Single substitutions in a minibinder against RNA 2',3'-cyclic phosphodiesterase

The starting design is a 91-residue helical minibinder that lays its first two helices against RNA 2',3'-cyclic phosphodiesterase from Candidatus Acetothermia bacterium. Every structure and binding outcome described here is computed rather than measured.

Target sequence: MRLFFCVELDDAAKRDLGCLIEHLKPRCGDAKWVAPENLHLTLRFLGEVGEDRLGELENLAQTVAGEFRPFTLELGKLSAFPSPKRARVLWVGPVKGEDRFVELMRAVEEGVRRLGFKPETKDPTAHVTMARFRSPRDLSGLLAEVEFKDVLPVEVREITLMRSTLRPEGPIYTPVFRVPLGGS

Starting design: MSEAHLRAVRLVLEVQREHLEALREAARRGDREAMERAFARMRALEGLMRSWRAMERDPERGPGLSPEYRETYRELFAVYREAKRVYRAAQ

Predicted starting complex, target first:
Amino acid sequence: MRLFFCVELDDAAKRDLGCLIEHLKPRCGDAKWVAPENLHLTLRFLGEVGEDRLGELENLAQTVAGEFRPFTLELGKLSAFPSPKRARVLWVGPVKGEDRFVELMRAVEEGVRRLGFKPETKDPTAHVTMARFRSPRDLSGLLAEVEFKDVLPVEVREITLMRSTLRPEGPIYTPVFRVPLGGS
Amino acid sequence: MSEAHLRAVRLVLEVQREHLEALREAARRGDREAMERAFARMRALEGLMRSWRAMERDPERGPGLSPEYRETYRELFAVYREAKRVYRAAQ
Repeated sequence: MRLFFCVELDDAAKRDLGCLIEHLKPRCGDAKWVAPENLHLTLRFLGEVGEDRLGELENLAQTVAGEFRPFTLELGKLSAFPSPKRARVLWVGPVKGEDRFVELMRAVEEGVRRLGFKPETKDPTAHVTMARFRSPRDLSGLLAEVEFKDVLPVEVREITLMRSTLRPEGPIYTPVFRVPLGGS
Repeated sequence: MSEAHLRAVRLVLEVQREHLEALREAARRGDREAMERAFARMRALEGLMRSWRAMERDPERGPGLSPEYRETYRELFAVYREAKRVYRAAQ
């Protein structure tokens, strides 16, 4: 099973980001755009995982979730990986609440390492992927032009283990379990 | 160009109308938290509206915009103006 831990977005946030995506599409050229129903905040990609490990992943999620209270992100930073000038991934990130989200990402990372998963090598960055490009694109002009400040509240209330199933028309995401943060 | 842009402006108009209705409903029941959430979502999309305004004013791109695009954009601006009025009245 291809699995990842994430924070899901509510329907309103997905529709608002859908507006941003439709706004950007005619200005970006060819890209693989994330369907609005698939938008999420990744906590940790796990890769291919056997079904026999789901119990320990749920226990991990319960332990990590119990260490956090629900909190709010405010999404508004439009950016790209590895950089706006050499964009391969176009994304939106937080202008507020990032430190708390990164703490959650690190707690999940620490937990999955104890279960024997290969350590993540990159520093955590809270983001919602909107598009991927086959080859690097210079989006620096576009990103300077589009203002998106202080604007999209996202409630972080639970950790989801998500299954990704690849289809010809794109990935299908199916929740395996959801664990609420403490005090929610 | 103008067809893809029109689709985007129409979607934002639809979504902003939904947010305006949520704002009005929250105002009617005195739910300040819901009012702040609805208006925050409308502000989130304001940057897109400014981006389209800049494009409309571009001497190379503006003349290619259809009457349907300009009409939809005007309606979008009116919805956002009404939202600001409702929000301020409840402060």

Binder helix 1 follows a target helix. Its A4 and H5 rest on target P26, while its A8, L11, V12 and V15 cover the stretch formed by target R15, C19 and E22. Binder R7 forms a salt bridge with target E22, binder E14 and E18 pair with target R15, and binder H19 hydrogen-bonds to target D16.

On binder helix 2, R41 bridges to target D10 and D16, and binder A44 touches target F148 and V151. Binder L45 and L48 meet at target C19, while binder S51 and W52 hydrogen-bond to target R27 and H23, respectively. This design is the current lead at the outset, and each candidate is made from and compared with the current lead.

Candidate 1. R41→W has a strongly negative predicted effect. In the current lead, the arginine pairs with target D10 and D16 and lies against target A12 and P153. Tryptophan offers a broad ring but no charge for the two aspartates, which may explain the drop. The model cannot place this candidate reliably, so its new contacts are unknown.

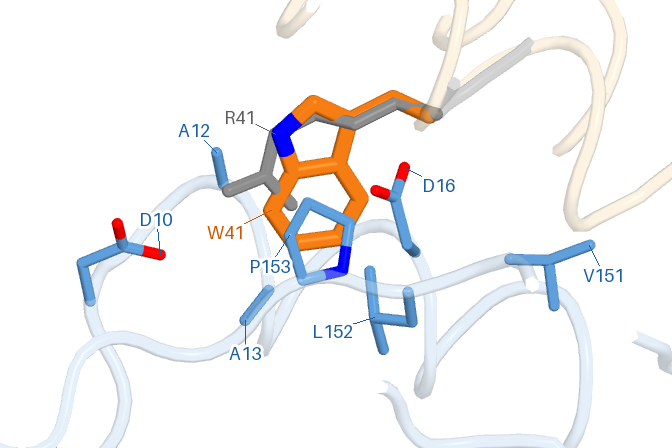
Binder R41→W overlaid on the current lead's pose near target D10, D16 and P153, with the old side chain gray, the new one orange and target residues blue. Each close-up shows one of several predicted models, with close polar atoms joined by dashes; the discussion ignores those that don't recur across predictions.

Candidate 2. With H5→R, the design ranks worse. The histidine, near the start of helix 1, rests on target P26, and no dependable binding arrangement emerges with arginine. A compact ring may suit the proline surface better than a long, charged chain, especially with the positive target R27 next door.

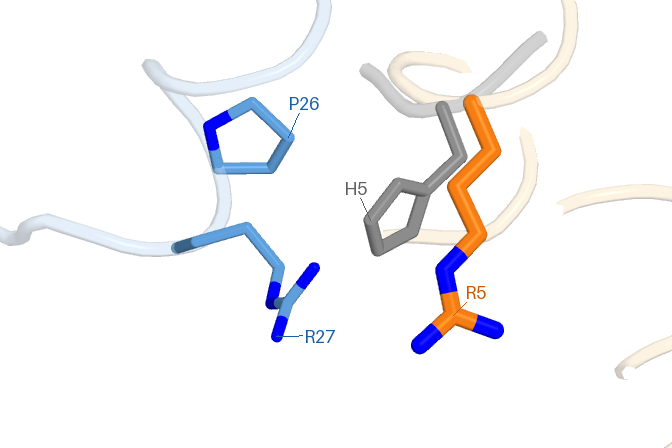
Binder H5→R beside target P26 and R27.

Candidate 3. R7→I underperforms in silico. Isoleucine cannot reproduce the salt bridge from this helix 1 arginine to target E22, and the candidate's position on the target is uncertain. Loss of the charge pair is the likely cost.

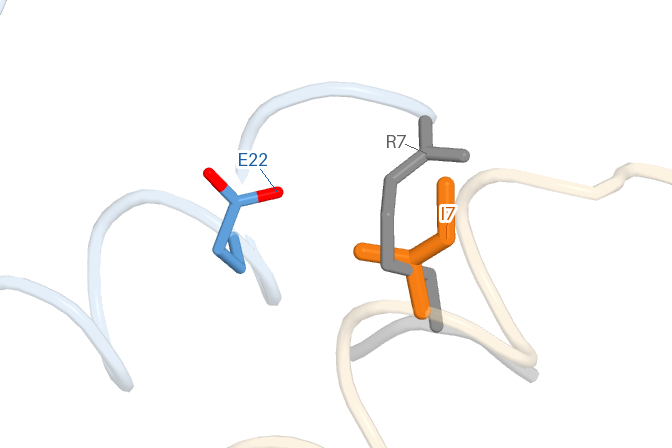
Binder R7→I with target E22.

Candidate 4. After R41→T, predicted affinity decreases sharply, and no trustworthy complex is found. Threonine can form hydrogen bonds, but it is neutral and probably too short to reach target D10 and D16 as arginine does. A small polar group appears to be no substitute for those salt bridges.

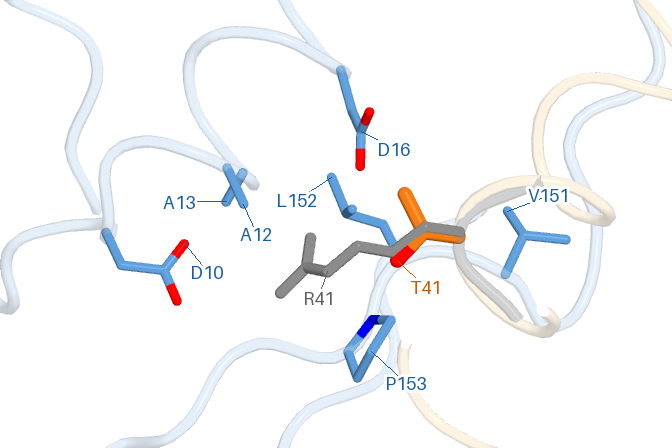
Binder R41→T superimposed on the current lead's pose, with target D10, A12, D16 and P153.

Candidate 5. L48→T makes the design far less likely to bind, by the model. The helix 2 leucine nestles against target C19, L20 and H23, whereas the threonine candidate has no well-defined placement. A shorter side chain bearing a hydroxyl presumably covers this largely nonpolar patch poorly.

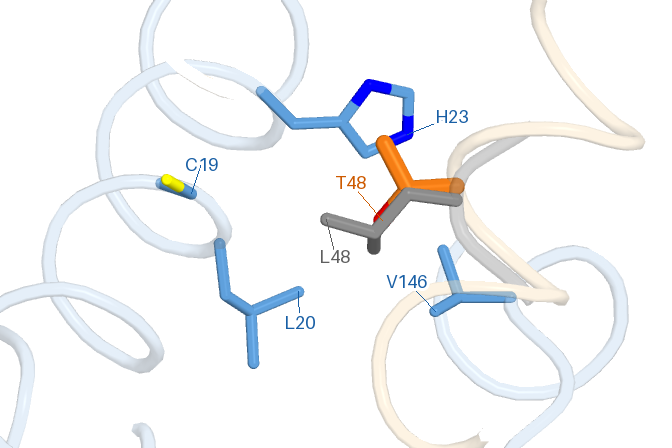
Binder L48→T among target C19, L20, H23 and V146.

Candidate 6. E71→S leaves the ranking about the same. The position lies on helix 3, where neither glutamate nor serine makes lasting contact with the target, which fits the neutral result. Binder R41 loses its contact with target P153 at no evident cost. The substitution is not carried forward.

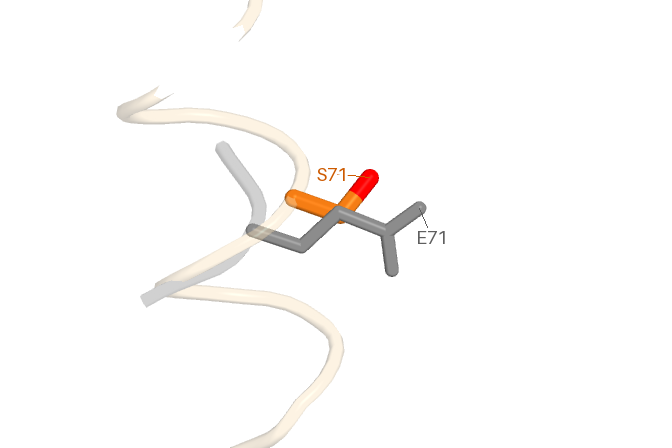
Binder E71→S, with no target residue near enough to be drawn.

Candidate 7. R41→G ranks far worse. Glycine removes the side chain that engages target D10, A12, D16 and P153, and the model finds no convincing way to dock the candidate. Glycine may also loosen helix 2, but the missing charge is what it shares with tryptophan and threonine here.

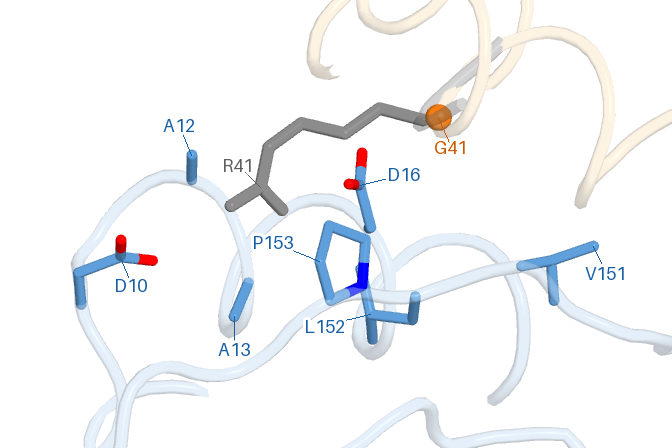
Binder R41→G laid over the current lead's pose, near target D10, A12, D16 and P153.

Candidate 8. With L48→W, predicted affinity increases greatly. Where leucine touches target C19, L20 and H23, tryptophan keeps target L20 and reaches target D16, F148 and L152. The large ring seems to span the nonpolar surface between the target helix and the neighboring loop and strand, consistent with the poor showing of the smaller threonine.

The surrounding contacts shift too. Binder L45 moves from target C19 to D16, binder S51 hydrogen-bonds to the backbone of target E145, and binder M55 settles against that same glutamate, while binder A4 leaves target P26. This candidate becomes the current lead, and W48 is carried forward.

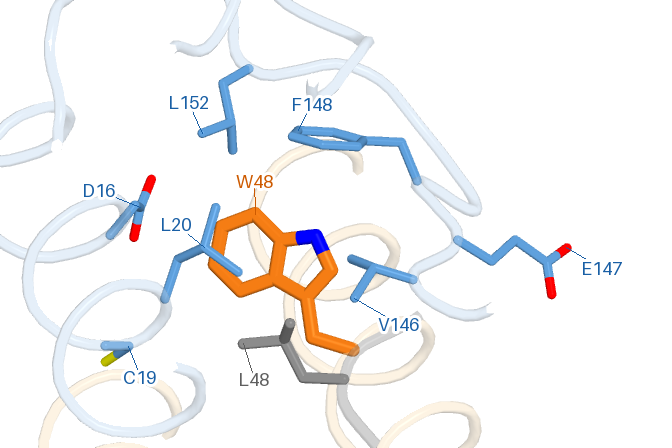
Binder L48→W with target D16, C19, L20, F148 and L152.

Candidate 9. The predicted effect of R41→V is strongly negative. In the current lead, the arginine retains its salt bridges to target D10 and D16, and now also touches target L152 and hydrogen-bonds to the backbone of target P153. Valine's side chain can make none of these polar interactions, and the complex becomes uncertain. Binder W48 apparently cannot compensate.

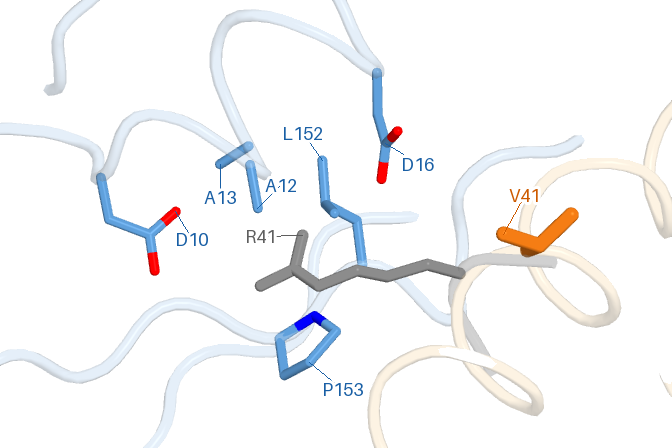
Binder R41→V facing target D10, D16, L152 and P153.

Candidate 10. A44→K underperforms badly in silico. The alanine, one helical turn from binder W48, now sits against target L152, while the lysine candidate cannot be positioned with confidence. A plausible reason is that lysine brings a charge into nonpolar surroundings, where shedding its water is costly.

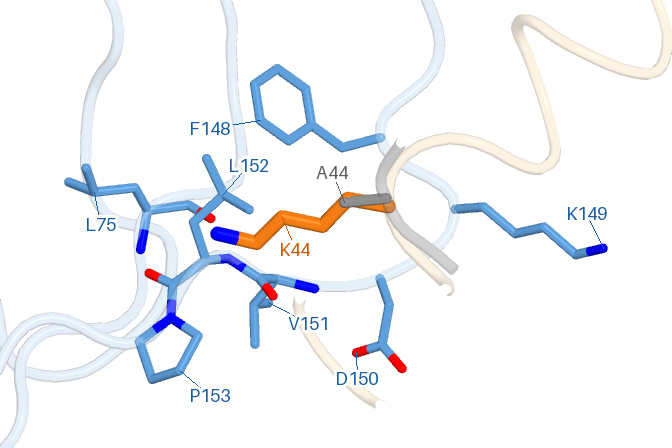
Binder A44→K overlaid on the current lead's pose, among target L75, F148, V151 and L152.

Candidate 11. M55→Y leaves predicted affinity essentially unchanged. Methionine, late in helix 2, contacts target R27, L142 and E145, and tyrosine keeps only the first of these. Meanwhile, the backbone of binder W48 gains a hydrogen bond to target H23, and binder R43 no longer sits close to the like-charged target K149. Gains and losses may cancel, and the current lead keeps methionine.

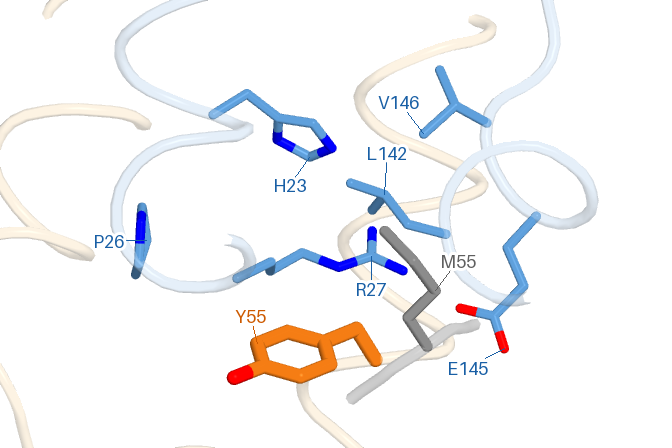
Binder M55→Y near target R27, L142 and E145.

Candidate 12. With G47→Y, the design is much less likely to bind, by the model. The helix 2 glycine only grazes target E147 and K149, whereas tyrosine hydrogen-bonds to target E147 and lies across that residue, F148 and K149. Elsewhere, binder R37 loses target P153, and binder R43 and R50 no longer crowd the positive target K149. These mostly favorable-looking changes do not explain the result.

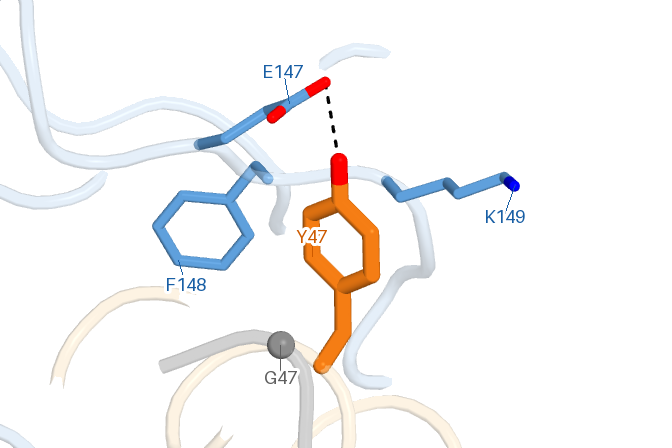
Binder G47→Y alongside target E147, F148 and K149.

Candidate 13. L11→F ranks far worse than the current lead. On helix 1, leucine covers target C19 and E22, while phenylalanine shifts to target G18 and C19. Binder R37 also parts from target P153, and binder R43 from target K149. The rigid ring may fit poorly between the closely apposed helices, though the contacts alone do not account for so large a drop.

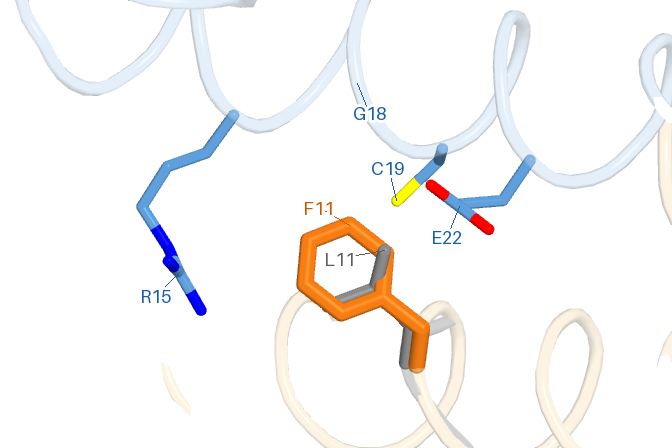
Binder L11→F against target R15, G18, C19 and E22.

Candidate 14. For R37→T, the predicted effect is roughly neutral. The helix 2 arginine leans on target P153, which threonine only brushes, and the close approach of binder R43 to target K149 disappears. The proline contact from this position therefore seems to contribute little. The current lead stays as it is.

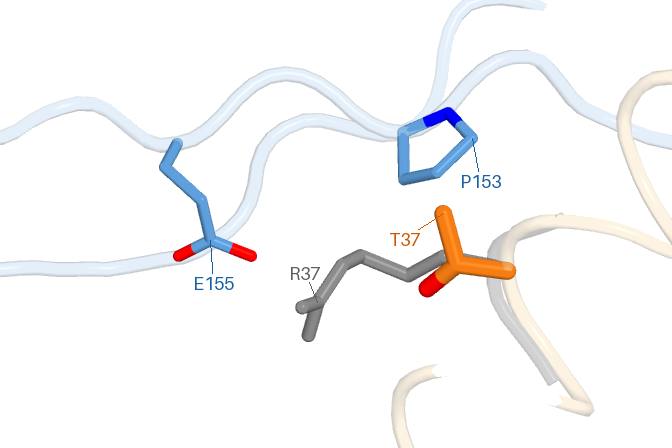
Binder R37→T near target P153 and E155.

Candidate 15. H19→A brings a large decrease in predicted affinity. The helix 1 histidine hydrogen-bonds to target D16, which alanine's methyl group cannot do, and the model no longer settles on a binding mode. With binder R41 engaging the same aspartate, the result suggests that this polar cluster helps anchor both helices.

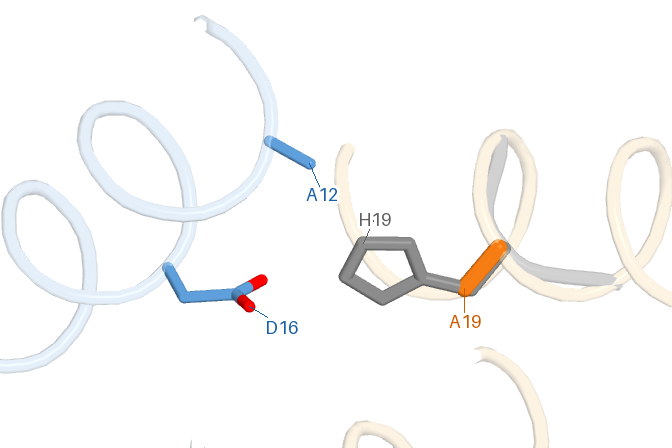
Binder H19→A superimposed on the current lead's pose, with target A12 and D16.

Candidate 16. R43→K has a negative predicted effect. This helix 2 arginine forms a salt bridge with target D150, despite lying near target K149. Lysine avoids the like charge and still touches the aspartate, but loses the bridge. Binder R37 and R41 both stop resting on target P153, while binder H5 gains a hydrogen bond to target R27. Since the charge is conserved, arginine's reach and geometry probably matter.

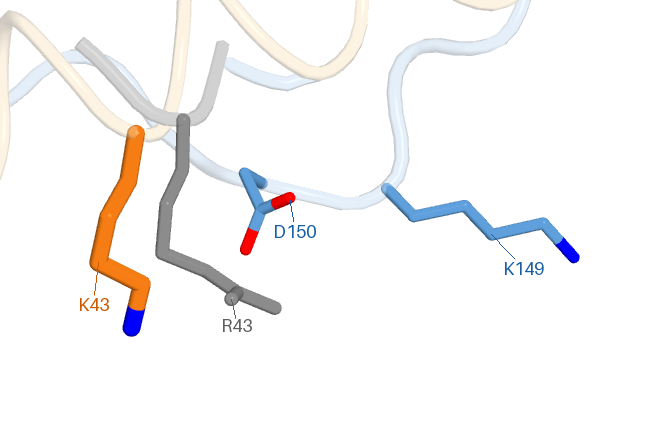
Binder R43→K beside target K149 and D150.

Candidate 17. H19→R underperforms by a wide margin in silico. Arginine replaces histidine's hydrogen bond to target D16 with a salt bridge and adds a hydrogen bond to the backbone of target A12. Binder A4 regains target P26, binder R37 and R43 draw away from target P153 and K149, respectively, and binder R41 loses its close packing against target D16. One possible reading is that a second arginine at this aspartate disturbs the first.

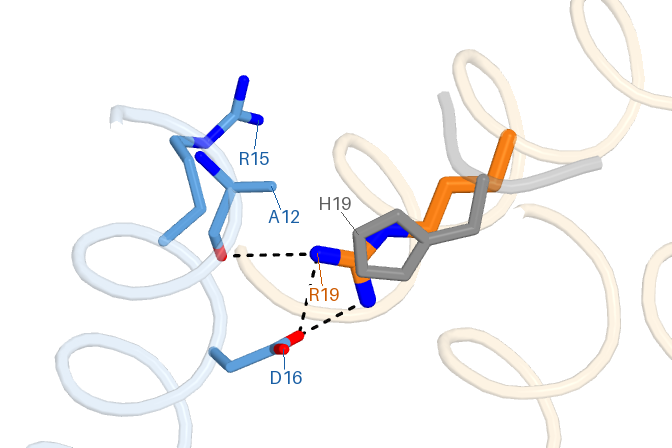
Binder H19→R with target A12, R15 and D16.

Candidate 18. A44→F outperforms the current lead in silico. Alanine touches only target L152, while phenylalanine also reaches target L20, F148 and V151. Binder A8 and W48 gain contact with target H23. At target P153, binder A40 takes over the packing from binder R37 and R41, and the latter also loses its hydrogen bond to the proline's backbone. Set beside the lysine result, this suggests a site with room for a larger side chain, provided it is nonpolar. The substitution is kept.

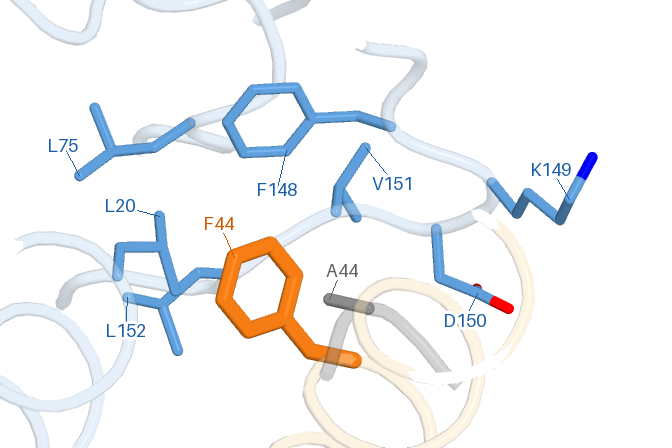
Binder A44→F among target L20, F148, V151 and L152.

The best design overall carries A44→F/L48→W. It ranks far better than the starting design, and its interface is predicted with confidence.

Final design: MSEAHLRAVRLVLEVQREHLEALREAARRGDREAMERAFARMRFLEGWMRSWRAMERDPERGPGLSPEYRETYRELFAVYREAKRVYRAAQ

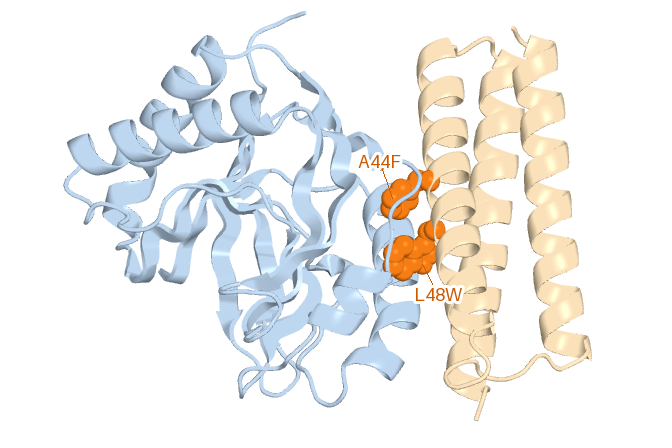
The whole final complex, with the target pale blue, the binder pale orange and the substituted side chains F44 and W48 as orange spheres.

Against this target, the predictions favor large aromatic side chains at binder positions 44 and 48, over the nonpolar surface around target L20 and F148. In the final model, both rings touch those two residues, with binder F44 extending to target V151 and L152, and binder W48 to target H23, L24 and V146. Binder W52, which is never varied, continues this aromatic row.

Beside that patch, the predictions favor specific polar partners: arginine at binder position 41 for target D10 and D16, and histidine at binder position 19 for target D16. Along helix 1, they strongly prefer binder L11 to phenylalanine over target C19 and E22. Binder H5, R7 and R43 are also preferred to the replacements tried, by smaller margins, while binder positions 37, 55 and 71 each tolerate the one alternative tested.

By the model, the binder changes most worth avoiding are removing R41, shrinking H19 or swapping it for arginine, putting a charged or small polar residue into the nonpolar patch, and adding an aromatic ring at position 11 or 47. Extra contacts alone do not ensure higher predicted affinity: added bulk is favored where the target appears to offer both room and a nonpolar surface to cover.